Q: The target is serine acetyltransferase from Flavobacteriaceae, and the binder is a 65-residue minibinder. What is this target, and where does the binder sit?
Target sequence: MKKLKKLVLSDLKRYGYENNFFNAYFKIPGFRFSLYLRITQSLKSNKILYNLCKIMLRQMSYKYGIDIYPTTRIGKGFYIGHFGGIVVNGNTSIGNNVNISQGVTIGRISNGKNQGVPVIGDLVWLGASSVIVGGITIGSGSVIGPGSYVNFDVPENCLVMGNPGKIIKTGYINGMNNNICV
Starting binder sequence: SFEDALEEIAKNIPNLDIMSDEELEKLLKKVKKKVGPEDKEMFYMILGFFRMARQEKKKMRKAKQ

Predicted starting complex, target first:
Amino acid sequence: MKKLKKLVLSDLKRYGYENNFFNAYFKIPGFRFSLYLRITQSLKSNKILYNLCKIMLRQMSYKYGIDIYPTTRIGKGFYIGHFGGIVVNGNTSIGNNVNISQGVTIGRISNGKNQGVPVIGDLVWLGASSVIVGGITIGSGSVIGPGSYVNFDVPENCLVMGNPGKIIKTGYINGMNNNICV
Amino acid sequence: SFEDALEEIAKNIPNLDIMSDEELEKLLKKVKKKVGPEDKEMFYMILGFFRMARQEKKKMRKAKQ
């Protein structure tokens, strides 16, 4: 419970709604879902309440089309731009100040060279309908362009585009806004 | 504090689905006094989530009977 307020406020800041919680809650489904997710995660030590909130979180997942399990490790300042079609494997680690767009899949590869689930760095922008799969790392500051398929390690500060994905720029300065949590 | 209010609710949650609406509102009124004005909006929305979870669990119990 002690971290809940801090995490929720960090998420709120990413939407530009600092000190405007009520409007963010009612106007921004992505923030609302993140709130429910953070509440549920904060209750892991209270098994009864945790399981109760997981039931409700599952109903919210159906309503918004956002399938992110409370087992997912998510840093501060999480930004869900639009809802719908978002699926994140529950073993995923996501860093601070990450943007996830509608239609994004973060998935497991069950066997082979890149088996496992992704690790997403800080300040990563996951573009709409992109697919990130396997035991790979998406380096901090990188941008995964809309519709991109990524099953390989991406260094820091890269732009990835395409299906199949390719690194098209290195040393890339991404355009994430000033609402970054430090 | 905000965190203390949530912890008190969490301690009483094992009886959430059998607690009367009157008993629940009494508990919530008590814990709301622990929350400063700057945190009241967030606290109320978190309480709303707990109320929704309670109602969902009640529906599940009724369906099993």

A: Serine acetyltransferase is the enzyme that acetylates serine on the route to cysteine. The site is mostly helical and largely greasy, with target residues such as Leu9, Phe21, Tyr25, Tyr36, Ile39, Cys53 and Met56, plus a positive charge at Lys5. The starting binder covers it with its helices 1 and 3. All the structures and binding outcomes discussed here are computed, not measured.

Q: Start with a pair: Phe2 to Gln in helix 1 and Phe50 to Tyr in helix 3. What happens?

A: Together, these mutations are predicted to destabilize the complex, so the working design keeps both Phe residues. Phe2 lies against target Lys5, and Phe50 against Ile39, Leu43 and Cys53. The model places neither replacement reliably. Both add polarity, which probably suits the greasy surface near Phe50 poorly, but the pair can't be separated.

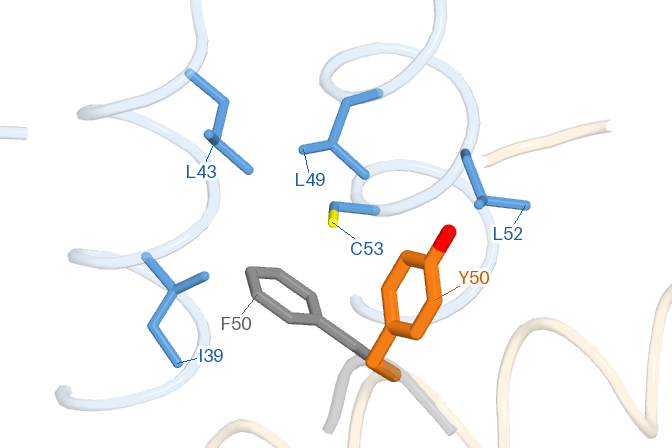
Phe50 to Tyr, with the variant laid onto the earlier design's pose, near target residues Ile39, Leu43 and Cys53; the old side chain is gray, the new one orange and the target's residues blue. Throughout, dashed lines are the polar contacts of just the one model drawn; the text follows the consensus of the predictions, so the two can differ.

Q: Next is Glu7 to Pro, in helix 1. How does the binder take it?

A: The complex is predicted to be destabilized, and Glu7 stays. In the working design Glu7 contacts target Met1; Pro7 has no dependable modelled position. The likely problem is the backbone, since proline tends to disrupt a helix when placed within one.

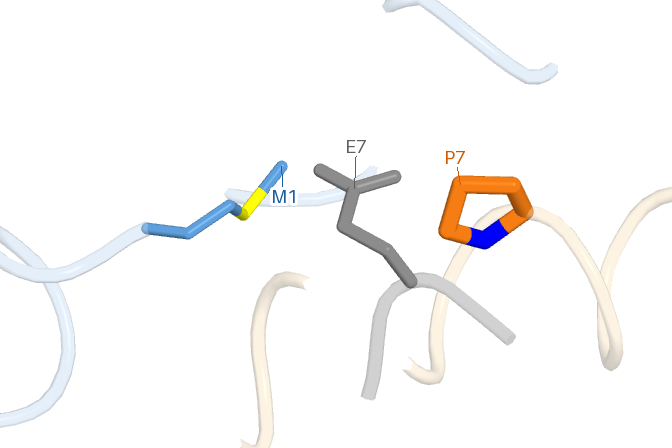
Glu7 to Pro, with target residue Met1.

Q: What about Phe49 to Arg, in helix 3?

A: This mutation is predicted to destabilize the complex and isn't carried forward. Phe49 nestles among target residues Tyr36, Ile39, Cys53 and Met56, whereas the placement of Arg49 is uncertain. A charged side chain is probably costly to bury in such greasy surroundings.

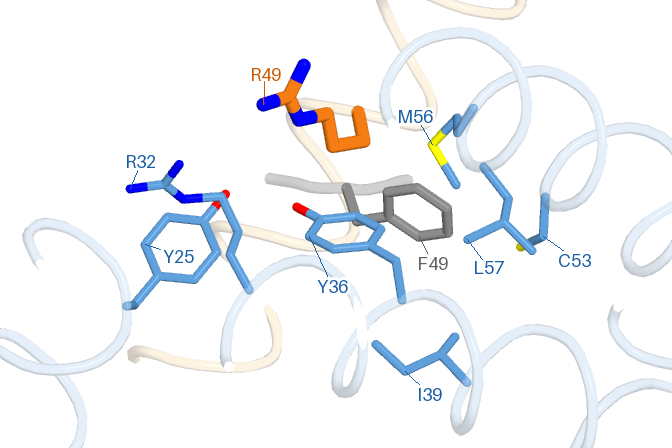
Phe49 to Arg, near target residues Tyr36, Ile39, Cys53 and Met56.

Q: And Phe49 to Trp, which keeps an aromatic ring?

A: This too is predicted to destabilize the complex, so Phe49 remains. The same four target residues surround the position, and the model can't settle Trp49 among them. Trp is still aromatic but bulkier, so size is the likely difficulty.

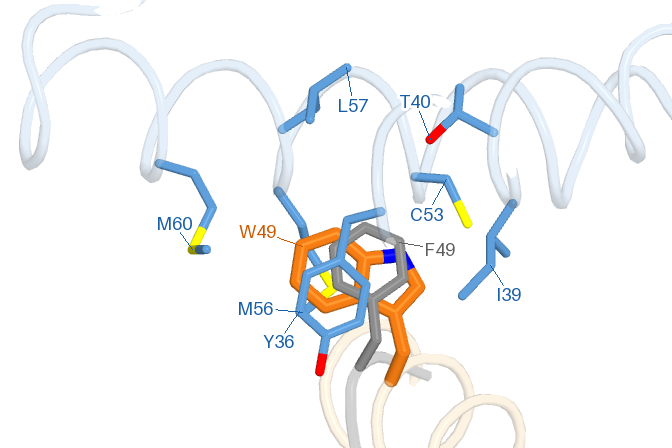
Phe49 to Trp, near target residues Tyr36, Ile39, Cys53 and Met56.

Q: Helix 3 also carries Met42. What does Met42 to Ile do?

A: It is predicted to destabilize the complex, and the working design keeps Met42. Met42 touches target residues Lys5, Val8, Leu9 and Phe21; Ile42 gets no reliable pose. Both side chains are hydrophobic, so the difference may lie in shape: Met is long and flexible, Ile shorter and branched.

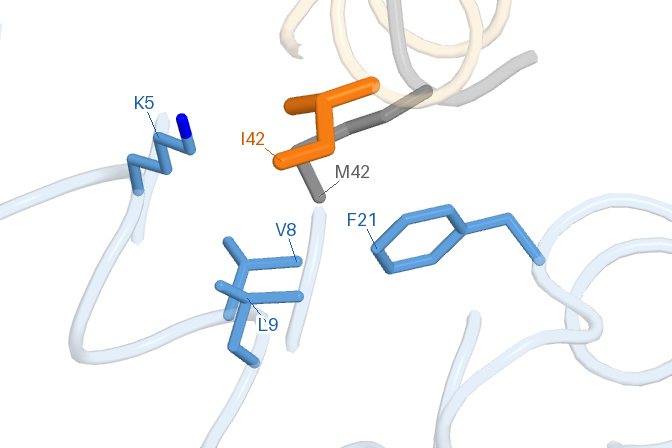
Met42 to Ile, with target residues Lys5, Val8, Leu9 and Phe21.

Q: Now Phe50 to Thr, tested alone. What is the result?

A: The mutation is predicted to destabilize the complex, leaving Phe50 in place. Phe50 meets Ile39, Leu43 and Cys53 of the target, and Thr50 can't be placed with confidence. Thr is smaller and more polar, so it probably offers this greasy patch less.

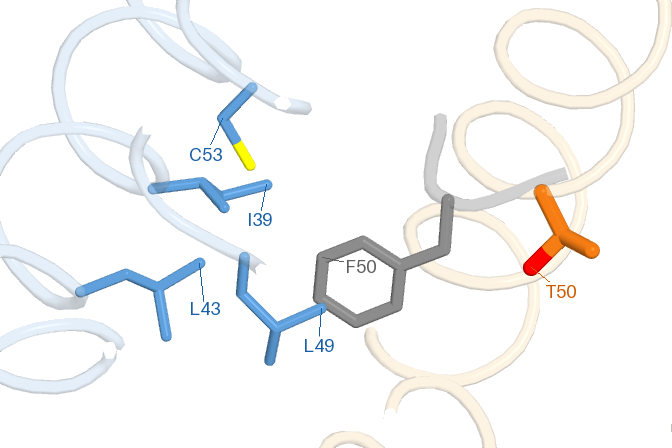
Phe50 to Thr, near target residues Ile39, Leu43 and Cys53.

Q: Another pair in helix 3: Met45 to Ile with Glu56 to Phe. Does the complex change?

A: Its predicted stability is about the same, so neither mutation is adopted. Ile45 keeps Met45's contacts with target residues Phe21, Phe22, Tyr25 and Phe26. At position 56, Glu touches Ile55 while Phe touches Met56. Elsewhere, binder Met52 loses Tyr36 and binder Met60 loses Ile55, which may offset any benefit.

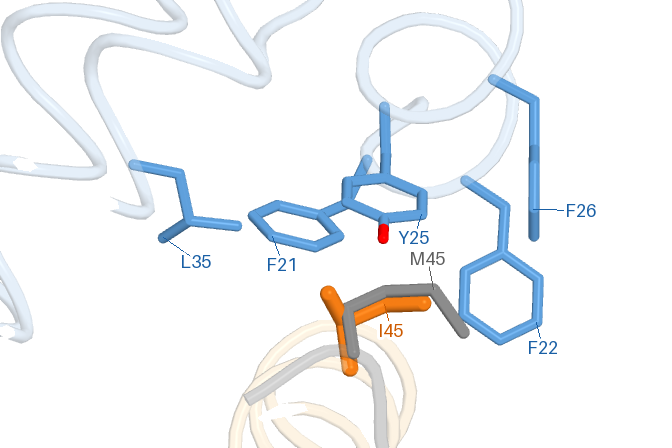
Met45 to Ile, with target residues Phe21, Phe22, Tyr25 and Phe26.

Q: Back in helix 1, what does Phe2 to Met do by itself?

A: It is predicted to destabilize the complex, and Phe2 stays. Phe2 rests against target Lys5, but the model is unsure where Met2 goes. Met is hydrophobic too, so the contacts alone don't explain the loss.

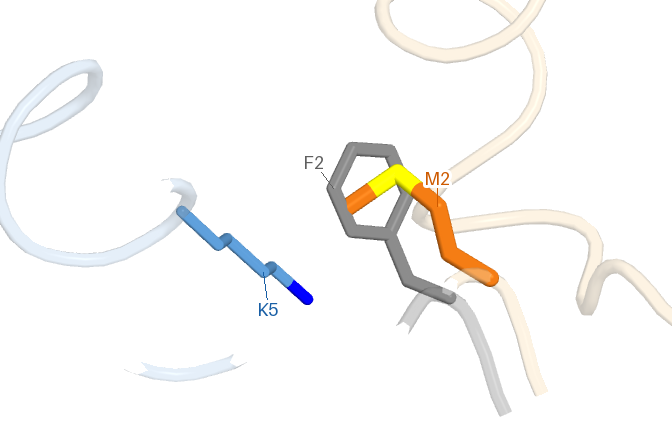
Phe2 to Met, with target residue Lys5.

Q: Consider Met45 to Phe together with Ala53 to Pro, both in helix 3. What is the outcome?

A: The pair is predicted to destabilize the complex, so the working design keeps Met45 and Ala53. Met45 contacts Phe21, Phe22, Tyr25 and Phe26 of the target; Ala53 contacts Leu52 and Met56. Neither new side chain has a trustworthy pose. Proline within a helix is a plausible culprit, but Phe45 can't be cleared.

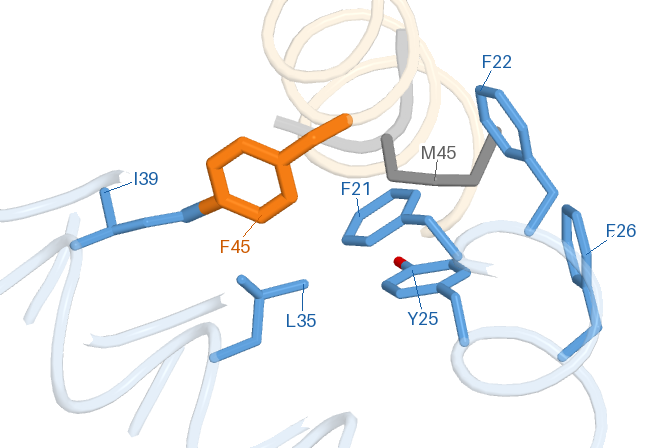
Met45 to Phe, near target residues Phe21, Phe22, Tyr25 and Phe26.

Q: Next, Phe2 to Leu and Met42 to Leu come together. How do they fare?

A: Predicted stability is essentially unchanged, and the working design stays as it is. Leu2 has no steady target contact, and Leu42 keeps Lys5 and Val8 but loses Leu9 and Phe21. Binder Glu41 also loses its side-chain hydrogen bond to the backbone of target Phe22, while Glu3 gains contact with Met1 and Met45 with Leu35. These gains and losses may roughly cancel.

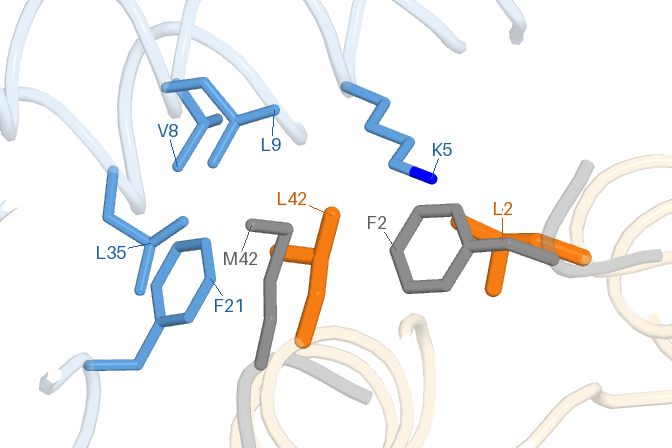
Met42 to Leu and Phe2 to Leu, with target residues Lys5, Val8, Leu9 and Phe21.

Q: What about Phe49 to Ile with Met60 to Ala, again in helix 3?

A: Together they are predicted to destabilize the complex, and neither is kept. Phe49 fills the space by Tyr36, Ile39, Cys53 and Met56, while Met60 touches Ile55. Neither replacement is confidently placed. Both are smaller, so lost greasy contact is a likely reason, though the shares are unknown.

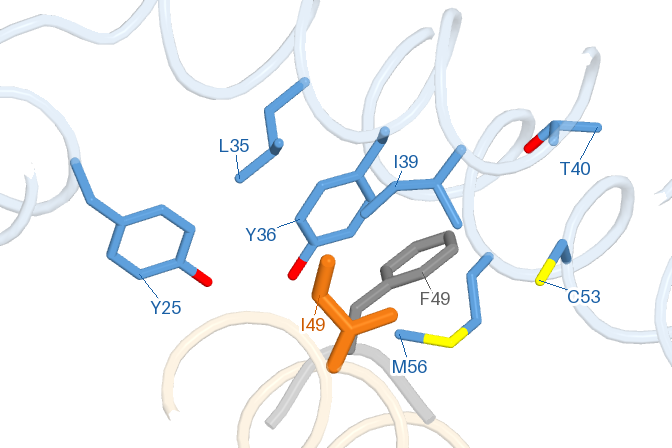
Phe49 to Ile, near target residues Tyr36, Ile39, Cys53 and Met56.

Q: Asp39 begins the contacts of helix 3. What does Asp39 to Tyr do?

A: It is predicted to destabilize the complex, so Asp39 remains. Asp39 forms a salt bridge with target Lys5; Tyr39 has no settled pose. Tyr lacks the negative charge that pairs with Lys, which probably accounts for the loss.

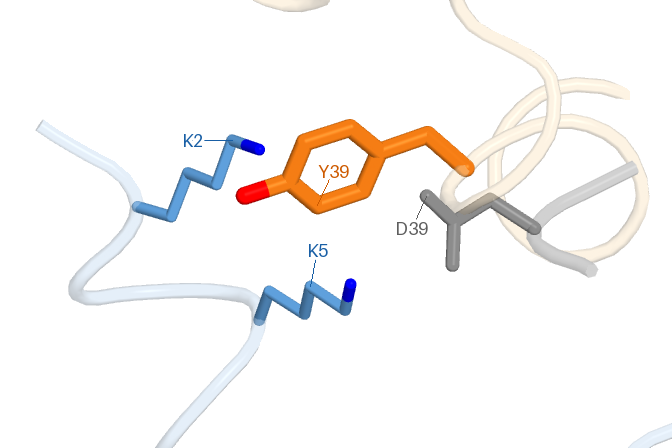
Asp39 to Tyr, with target residues Lys2 and Lys5.

Q: Now Phe50 to Ile and Glu56 to Leu, made together. What follows?

A: The pair is predicted to stabilize the complex, and both mutations enter the working design. Ile50 makes only slight contact with Leu43, less than Phe50 made. Leu56, however, reaches Leu52 as well as Ile55, where a hydrophobic side chain plausibly suits better than a charged one. Binder Glu3 also gains a salt bridge with Lys5, while Ala10 loses its backbone hydrogen bond to Asn46. The separate contributions remain unknown.

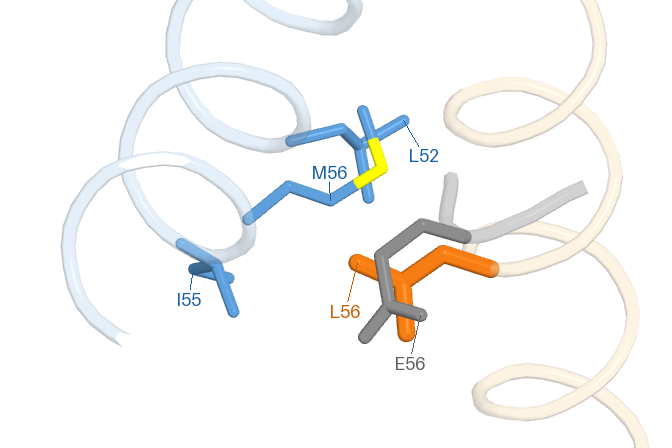
Glu56 to Leu, with the old binder laid onto the new pose, near target residues Leu52, Ile55 and Met56.

Q: In this new background, what does Phe2 to Leu do alone?

A: It is predicted to stabilize the complex, so Leu2 is carried forward. Leu2 keeps the contact with target Lys5 that Phe2 had. A smaller hydrophobic side chain seems sufficient here, but the unchanged contact doesn't show where the gain comes from.

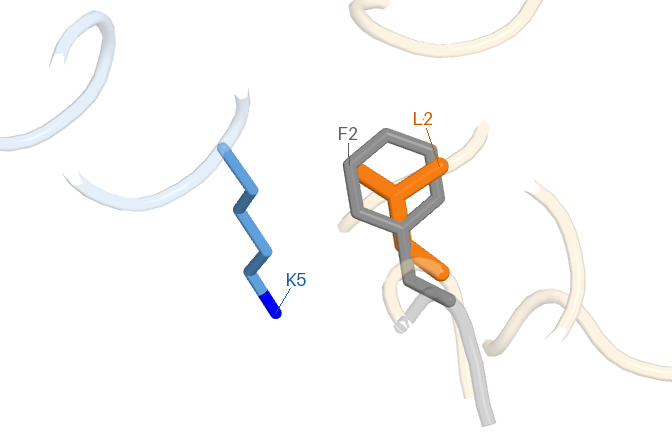
Phe2 to Leu, with target residue Lys5.

Q: Next come Pro14 to Tyr in helix 1 and Lys57 to Met in helix 3. What is the effect?

A: The two are predicted to destabilize the complex strongly, and both are dropped. Pro14 only grazes target Asn46, while Lys57 lies along Ile48 and Leu52. Neither new side chain is placed reliably. Met should tolerate greasy neighbors, so the contacts don't explain the size of the loss or which mutation causes it.

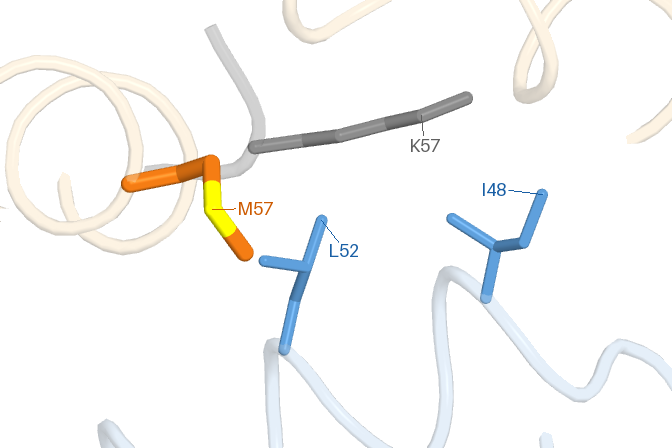
Lys57 to Met, near target residues Ile48 and Leu52.

Q: Tyr44 sits in helix 3 too. What does Tyr44 to Asp do?

A: The complex is predicted to be strongly destabilized, so Tyr44 stays. Neither Tyr44 nor Asp44 has a steady target contact. Binder Glu3 does lose its salt bridge with Lys5, yet Ala10 regains its backbone hydrogen bond to Asn46. These shifts don't clearly explain so large an effect.

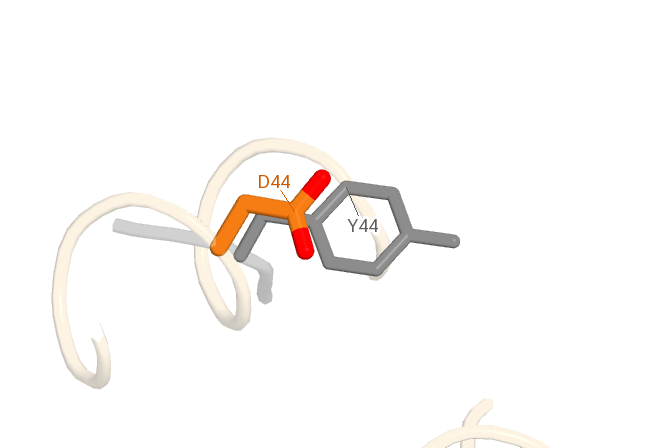
Tyr44 to Asp, with no target residue close enough to be drawn.

Q: And Ala53 to Leu, also in helix 3?

A: This mutation is predicted to destabilize the complex strongly, and Ala53 is retained. Ala53 contacts target Met56 in the working design; Leu53 can't be positioned with confidence. The extra bulk probably doesn't fit where a small side chain sits.

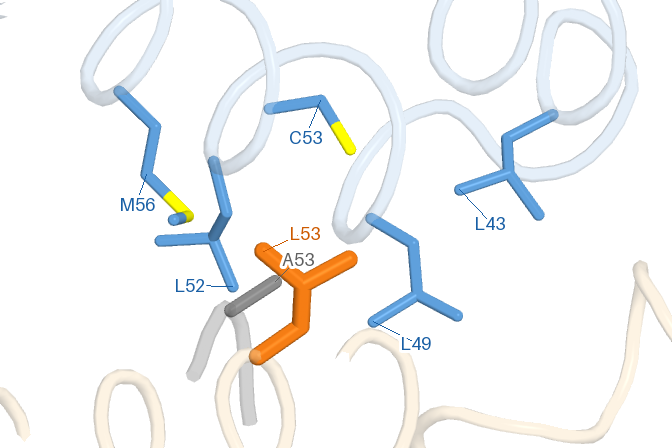
Ala53 to Leu, near target residues Leu52, Cys53 and Met56.

Q: What happens with Met45 to Ala in helix 3?

A: It is predicted to stabilize the complex, and Ala45 joins the working design. Met45 touches Phe21, Tyr25 and Phe26 of the target; Ala45 keeps the first two and gives up Phe26. A small side chain may simply fit better beside these large aromatic ones.

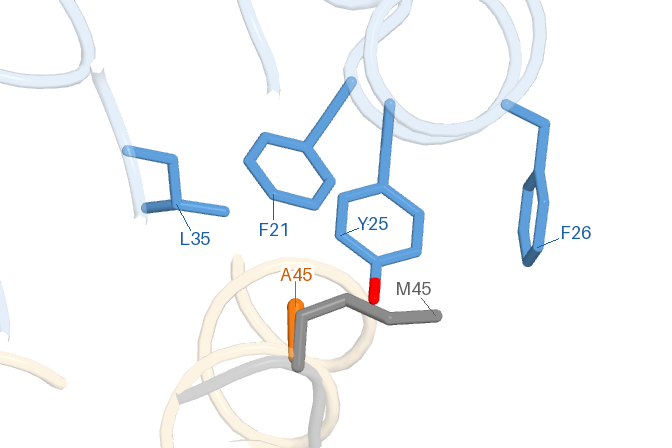
Met45 to Ala, with target residues Phe21, Tyr25 and Phe26.

Q: Which design is the best overall, and how does it compare with the start?

A: It is the working design as it now stands, with Phe2 to Leu, Met45 to Ala, Phe50 to Ile and Glu56 to Leu. Its complex is predicted to be far more stable than the starting one.
Final binder sequence: SLEDALEEIAKNIPNLDIMSDEELEKLLKKVKKKVGPEDKEMFYAILGFIRMARQLKKKMRKAKQ

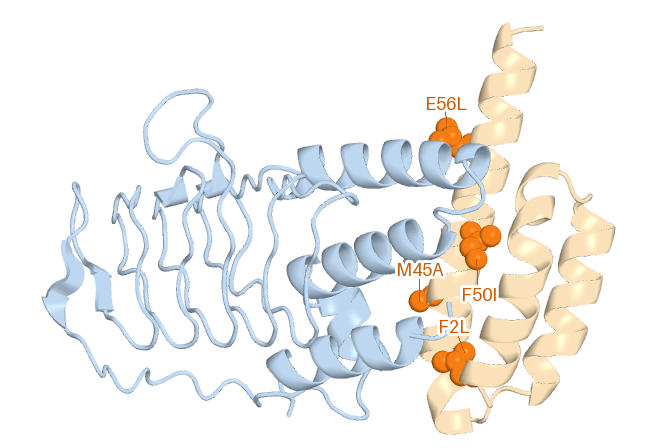
The whole final complex, with the target pale blue, the binder pale orange and the side chains that differ from the start shown as orange spheres.

Q: So what does this target want from a binder?

A: The predictions favor a greasy helix 3 with carefully sized side chains. Phe49 is central: it sits among Tyr36, Ile39, Cys53 and Met56, and Arg and Trp each fare worse, as does Ile when paired with Met60 to Ala. Met42 suits Lys5, Val8, Leu9 and Phe21 better than Ile does. Small side chains are favored at 45, beside Phe21 and Tyr25, and at 53, beside Met56, where Leu is strongly disfavored.

Position 56 appears to welcome Leu near Leu52 and Ile55, though that gain arrives together with Ile50. At position 50, Thr is disfavored, and Ile is accepted only as part of that pair.

Charge matters around Lys5. Asp39 pairs with it, and replacing Asp39 with Tyr is predicted to hurt; Glu3 also pairs with it in the final design. Leu2 is favored beside the same Lys once Ile50 and Leu56 are present. Glu41's side chain bonds to the backbone of Phe22, a contact worth keeping, although position 41 is never varied.

The predictions advise against proline at position 7 and against Asp at 44, even though Tyr44 has no steady target contact. Changing Pro14 and Lys57 together also looks costly, for reasons the contacts leave open.